# Designing a minibinder for a HEAT repeat protein

The target is a HEAT repeat domain-containing protein from Methanobacteriales, or possibly one domain of it.

Target sequence: MERSIDELIELLNDKDDFVVEDAVGELELRADEALDPLIDALSSRKKSIRLHAATLLGAINDPKAIPALVDTLHDNNKLVRREASTALSRMGEPAVDPLIETLDDEDWRVRGAAAWALGNLGDEKAIPALEKLLDDESGFVKQGAQSAINSIKK

The binder has 90 residues and touches the target through two helices.

Starting design: SLKKKIREYFEILRELVDIMNDLEESEQKFKKFAKKNGVPDDIRREVEERFEFEMFDLFDIYDAVKDAADEPVKRRRRRKLLGGDDDDDD

This is the structural model for those sequences.
Amino acid sequence: MERSIDELIELLNDKDDFVVEDAVGELELRADEALDPLIDALSSRKKSIRLHAATLLGAINDPKAIPALVDTLHDNNKLVRREASTALSRMGEPAVDPLIETLDDEDWRVRGAAAWALGNLGDEKAIPALEKLLDDESGFVKQGAQSAINSIKK
Amino acid sequence: SLKKKIREYFEILRELVDIMNDLEESEQKFKKFAKKNGVPDDIRREVEERFEFEMFDLFDIYDAVKDAADEPVKRRRRRKLLGGDDDDDD
Repeated sequence: MERSIDELIELLNDKDDFVVEDAVGELELRADEALDPLIDALSSRKKSIRLHAATLLGAINDPKAIPALVDTLHDNNKLVRREASTALSRMGEPAVDPLIETLDDEDWRVRGAAAWALGNLGDEKAIPALEKLLDDESGFVKQGAQSAINSIKK
Repeated sequence: SLKKKIREYFEILRELVDIMNDLEESEQKFKKFAKKNGVPDDIRREVEERFEFEMFDLFDIYDAVKDAADEPVKRRRRRKLLGGDDDDDD
């Protein structure tokens, strides 16, 4: 145990991809210790740390991270937003209701990301809410909702 | 070697991230242009939506590359836990 969780999180911003991968691997191995610090890392000033934190929280798959990952759908950086959506899409049934609620967000980017994540989750429960978005003002949201409905009904 | 295979995947992933970052920068420049020149809100929205569509498509490619690298990366991780050297050949 030579490195603390906080040190490993800082290494997520390293330029050397092997250093980053080593930190990712150790954080996953120590998931119980890493969970709360990784949730906090979603608010880091460093986009690389926010990005890797979202990936790791999806892999750890603890529902405690879901509210923070939903908040991360509002990130100013597109890669971070997309990774948060991917992470939520991998977290199964516990993410479904929070994402359905997110379909009412005022920001079309957030509504679209939530629709995309629900499509990947594949739960038919989301279909009524997605159908309401077929009339959305945003073309991105309308197309995302239609694609999600098609994916769920496969 | 395992390390060499993983380095090639990292190079591809980094190039994809660079492309996505360039797309983000281009959108930021468009937003500044639109504000300065009074681009109508509906036109600005349509352009921003196209940037978002392209980002989702690029990220799908990025995810596919990550999935292809998943097993070699996990093998290296296991070898390091057992005290192995990164340079070991399989």

The site is mostly helical. At one end, the target's Phe18 sits among the acidic Asp17, Glu21, Asp22 and Glu28. The middle offers Leu79 and the basic Lys78, Arg81, Arg82 and Arg109, and the far end has the aromatic Trp108, Trp116 and Phe140.

All structures and changes in binding here are predicted, not measured. Each candidate mutates the binder and is compared with the working design, the best so far.

## 1. Glu24 to Arg and Glu52 to Asn

This candidate ranks far lower. In the starting design, Glu24 on the first helix rests against the target's Lys78. Glu52, on the second, forms salt bridges with the target's Lys78 and Arg81 and lies against Trp108, Arg109 and Phe140. The mutant has no reliable placement, perhaps because it withdraws negative charge from a basic patch while adding positive charge.

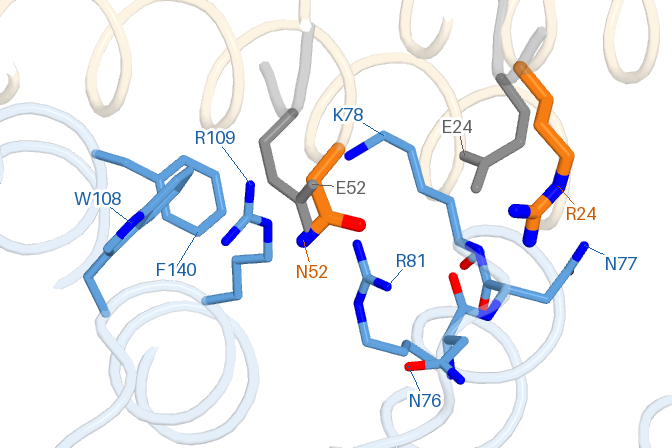
Glu52 to Asn and Glu24 to Arg, overlaid on the earlier pose near target Lys78, Arg81 and Arg109, with old side chains gray, new ones orange and target residues blue. Each close-up shows one of several predicted models, with close polar atoms joined by dashes; the text follows the consensus of the predictions, so the two can differ.

## 2. Arg45 to Val and Glu52 to Tyr

The pair is predicted to impair binding severely. Valine cannot replace the second-helix salt bridge from Arg45 to the target's Glu137, and tyrosine puts a bulky neutral ring where Glu52 met positive charges. Again no dependable pose emerges, so these explanations rest on chemistry alone.

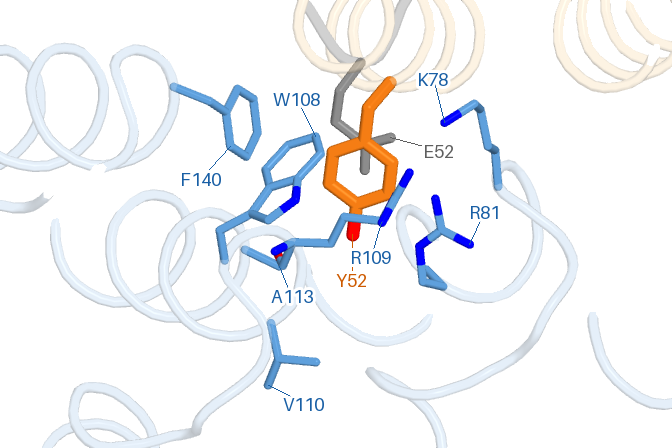
Glu52 to Tyr, overlaid on the earlier pose near target Lys78, Arg81 and Trp108.

## 3. Phe10 to Trp and Glu49 to Pro

The modelled interaction gets weaker. On the first helix, Trp10 keeps phenylalanine's contacts with the target's Asp17, Phe18 and Glu21. On the second, Glu49 lay against the target's Trp108, Ser138 and Phe140, hydrogen bonding to Ser138 and the Gly139 backbone. Proline touches only Phe140 and tends to distort helices, making it the likelier cause.

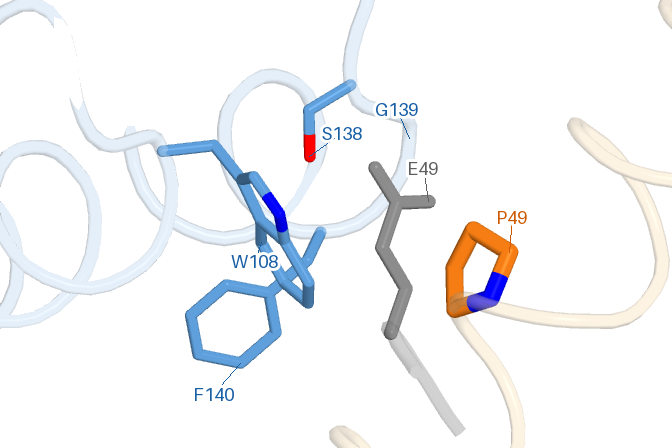
Glu49 to Pro beside target Trp108, Ser138, Gly139 and Phe140.

## 4. Glu27 to Arg and Glu49 to Asp

These mutations are expected to reduce affinity. Glu27, on the first helix, paired with the target's Lys78 and Arg109. Arginine, which those residues should repel, instead pairs with the target's Glu137 in a different pose. The shorter Asp49 keeps its charge but finds no lasting contact.

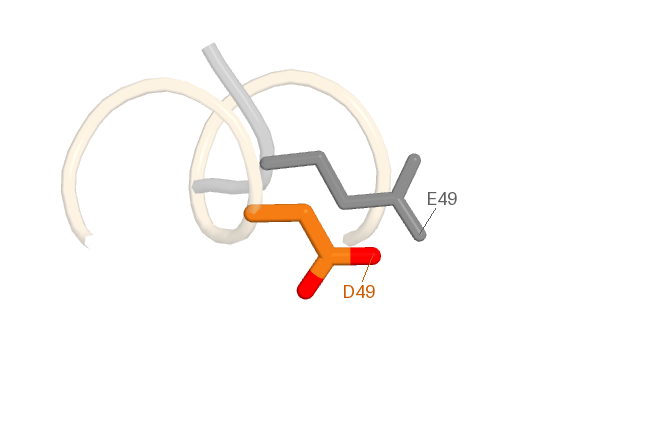
Glu49 to Asp, with the old binder overlaid on the new pose and no target residue near enough to draw.

## 5. Glu49 to Ile and Phe59 to Asp

Binding is predicted to weaken sharply. Ile49 still touches the target's Trp108 and Phe140 but loses the hydrogen bonds. Phe59, on the second helix, covered the target's Leu79, Arg82 and Glu83, whereas aspartate reaches only Arg82. Its new salt bridge may be poor compensation for the ring's broad nonpolar surface.

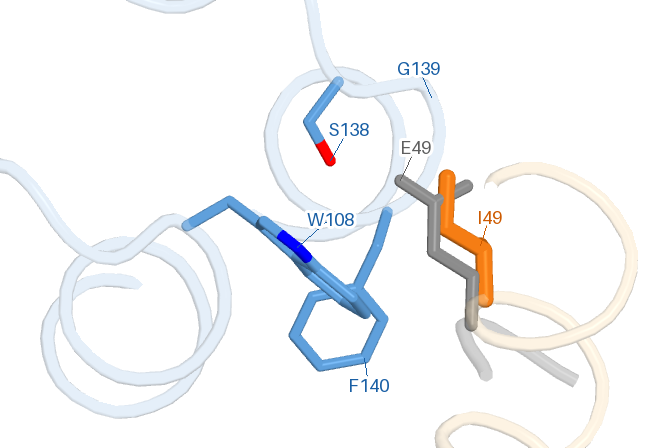
Glu49 to Ile beside target Trp108, Ser138 and Phe140.

## 6. Asp60 to Leu and Arg76 to Gln

The candidate ranks lower. Both mutations remove second-helix charges. Asp60 paired with the target's Arg82, while leucine only grazes Trp116. Arg76 lay against the target's Phe18 and paired with Asp22, while glutamine holds neither. The binder's Asp63 gains a salt bridge to the target's Arg90, apparently too little to offset the losses.

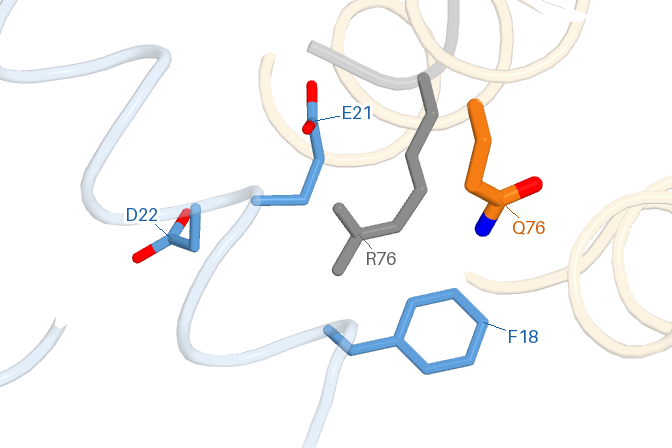
Arg76 to Gln near target Phe18, Glu21 and Asp22.

## 7. Glu27 to Arg and Arg76 to Lys

Predicted binding weakens. Arg27 again leaves the target's Lys78 and Arg109 for Glu137, bonding to both its side chain and backbone in a changed pose. Lys76 remains positive but makes no stable contact, which could reflect either the missing guanidinium group or the binder's displacement.

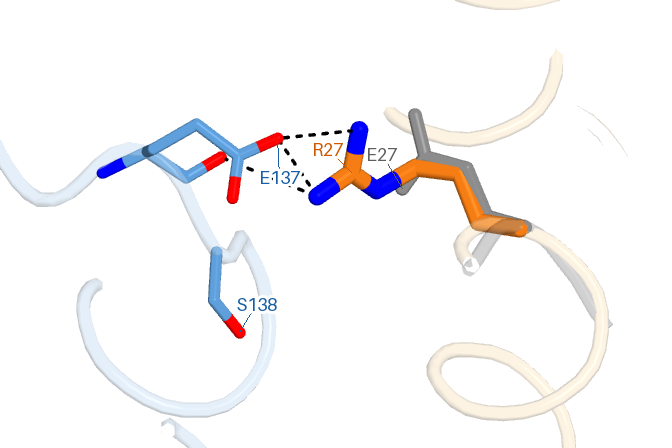
Glu27 to Arg near target Glu137 and Ser138, with the old binder overlaid on the new pose.

## 8. Arg45 to His and Glu49 to Leu

The ranking is essentially unchanged, so the starting design stays. His45 loses the salt bridge to the target's Glu137, and Leu49 trades hydrogen bonds for packing against the target's Gly139 and Phe140. Elsewhere the binder gains contacts with the target's Lys78 and loses some with Arg109. The original polar links at 45 and 49 thus seem replaceable, at least in this combination.

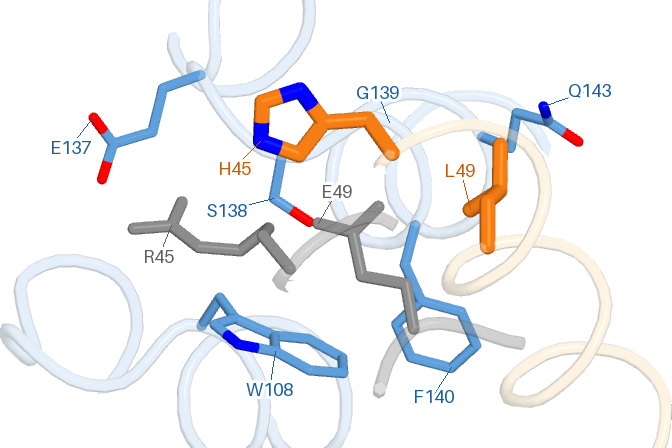
Glu49 to Leu and Arg45 to His near target Trp108, Glu137, Gly139 and Phe140.

## 9. Phe10 to Arg and Asn21 to Ile

Expected affinity falls steeply. Despite the acidic target residues around Phe10, arginine finds no lasting partner. Ile21, also on the first helix, gives up asparagine's hydrogen bond to the target's Lys47 and merely brushes Leu79. The pose shifts, and the binder's Lys3, Ile6 and Arg7 all leave the target's Phe18, suggesting that the ring at position 10 helps seat this end.

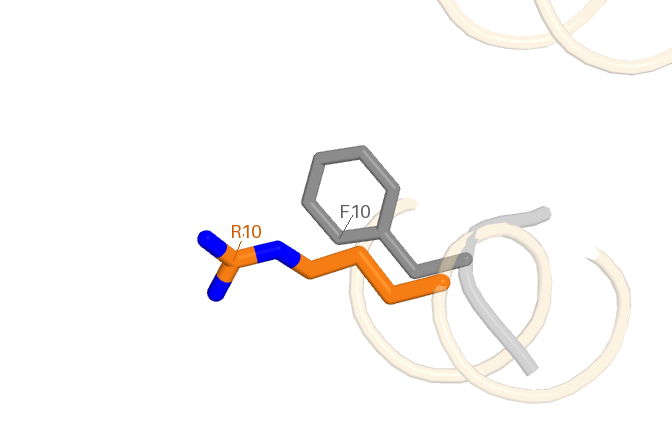
Phe10 to Arg, with the old binder overlaid on the new pose and no target residue within drawing range.

## 10. Glu24 to Gln and Glu48 to Leu

This pair is predicted to improve binding, and it becomes the working design. Gln24 rests against the target's Lys78 as glutamate did. On the second helix, Glu48 touched the target's Trp108 and paired with Arg109, while leucine only skims both. The binder's Phe59 and Tyr62 gain packing on the target's Lys78 and Leu79, respectively, but other contacts from Phe56 and Phe59 disappear. These shifts do not clearly explain the gain, and neither mutation can be credited alone.

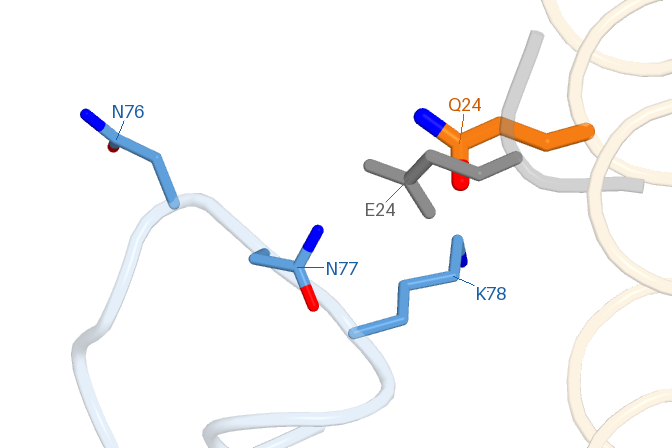
Glu24 to Gln beside target Asn76, Asn77 and Lys78.

## 11. Tyr62 to Arg and Arg77 to Lys

The modelled interaction becomes much weaker. On the second helix, Arg62 swaps tyrosine's packing on the target's Leu79 for a salt bridge with Glu83. Arg77 bridged the target's Glu21 and Glu28 and lay against Gly25, but lysine sustains none of this. The binder's Lys3 and Ile6 also leave the target's Phe18. Arginine's broad, branched tip may be what holds both glutamates.

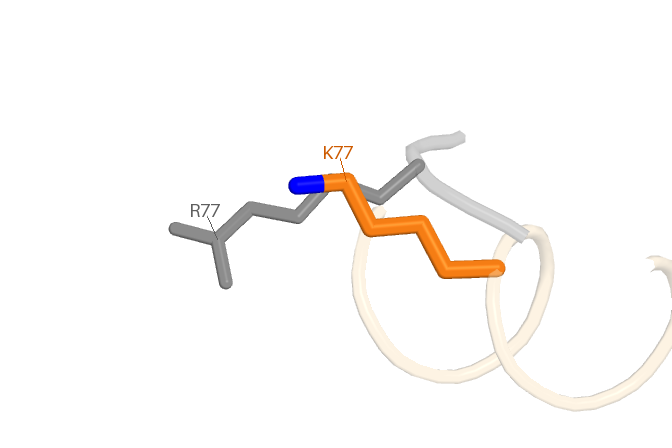
Arg77 to Lys, with the old binder overlaid on the new pose and no target residue close enough to show.

## 12. Glu52 to Gln and Arg77 to Leu

This candidate ranks far below the working design. Gln52 preserves packing on the target's Trp108, Arg109 and Phe140 but loses the salt bridges, here to Lys78 and Arg109. Leu77 touches the target's Glu21 with no charge to offer. Shape alone appears insufficient, although the two losses cannot be separated.

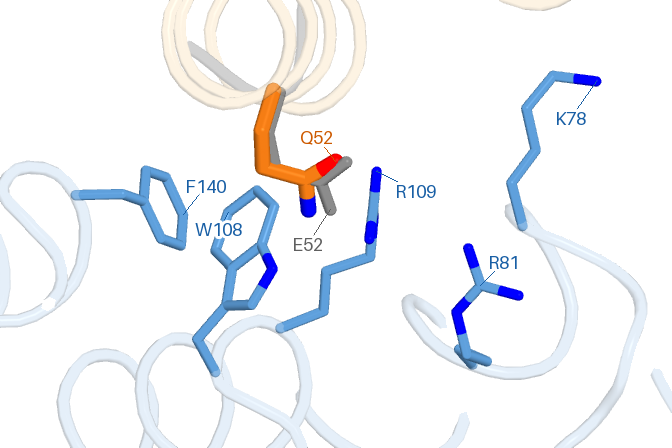
Glu52 to Gln among target Lys78, Arg81, Trp108, Arg109 and Phe140.

## 13. Lys3 to Arg and Lys66 to Arg

The mutations are expected to enhance affinity, and both join the working design. Like the lysines before them, Arg3 on the first helix rests on the target's Phe18, and Arg66 on the second pairs with Glu83, though it also approaches the like-charged Arg90. The binder's Gln24 gains hydrogen bonds to the backbone of the target's Asn76 and Lys78. Packing on the target's Leu79 passes from the binder's Phe59 and Tyr62 to Val17. The benefit may come from this resettling, since the mutated positions keep their partners.

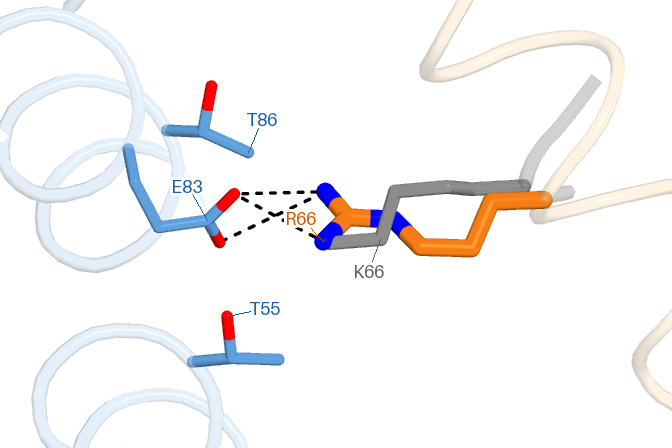
Lys66 to Arg near target Thr55, Glu83 and Thr86.

## 14. Arg7 to Ile and Arg14 to His

The pair is predicted to impair binding. Both sit on the first helix, where Ile7 keeps the contact with the target's Phe18. Arg14 formed a salt bridge with the target's Asp17 and a hydrogen bond to the Lys15 backbone. The shorter, mostly neutral histidine only touches and hydrogen bonds to Asp17, which plausibly accounts for the decline.

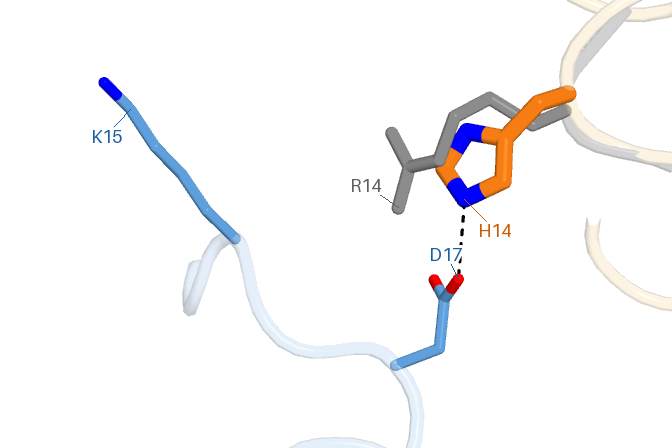
Arg14 to His beside target Lys15 and Asp17.

## 15. Arg7 to Glu and Lys80 to Arg

Predicted binding holds about level, and neither mutation is kept. Glu7 still lies against the target's Phe18, suggesting that this contact depends on the side chain's carbon stem more than its charge. On the second helix, Arg80 preserves lysine's salt bridge with the target's Asp22.

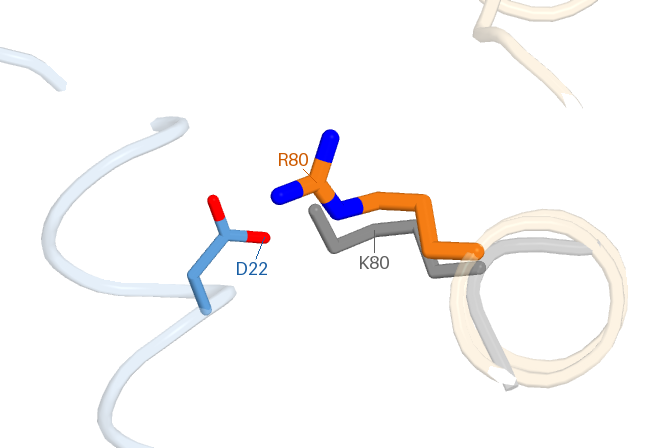
Lys80 to Arg beside target Asp22.

## The final design

Candidate 13 is the best overall and ranks far above the start, with a confidently predicted interface. It carries Lys3 to Arg, Glu24 to Gln, Glu48 to Leu and Lys66 to Arg.

Final sequence: SLRKKIREYFEILRELVDIMNDLQESEQKFKKFAKKNGVPDDIRREVLERFEFEMFDLFDIYDAVRDAADEPVKRRRRRKLLGGDDDDDD

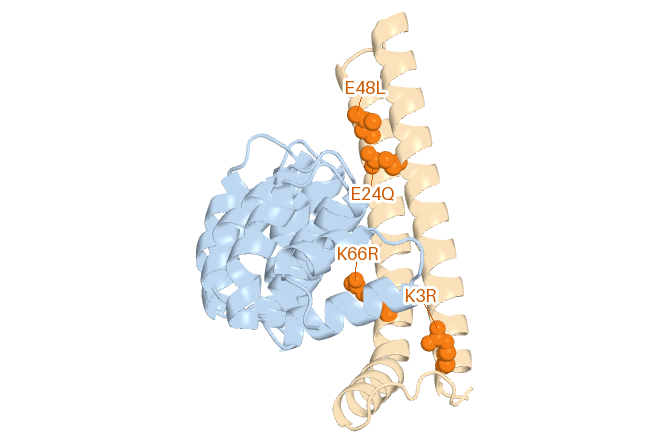
The final complex, with the target pale blue, the binder pale orange and side chains that differ from the start as orange spheres.

## What this target wants

Because the mutations come in pairs, preferences at single positions are inferences. At the target's acidic end, the predictions favor arginines at binder positions 14, 76 and 77, a positive residue at 80, and an aromatic ring at 10 against the target's Phe18. Opposite the basic middle, they favor the binder's Glu27, Asp60 and especially Glu52, whose every replacement accompanies a large predicted loss.

The binder's Phe53, Phe56 and Phe59 supply nonpolar packing, although only the last is tested. Gln24 with Leu48, and Arg3 with Arg66, are favored as pairs. Binder positions 7 and 45 look more flexible, and position 49 accepts leucine alongside His45.

The predictions argue against reversing the binder's charge at 27, neutralizing 52, placing proline at 49, or trading the rings at 10, 59 and 62 for charged side chains. Even lysine looks a poor substitute for arginine at 76 and 77.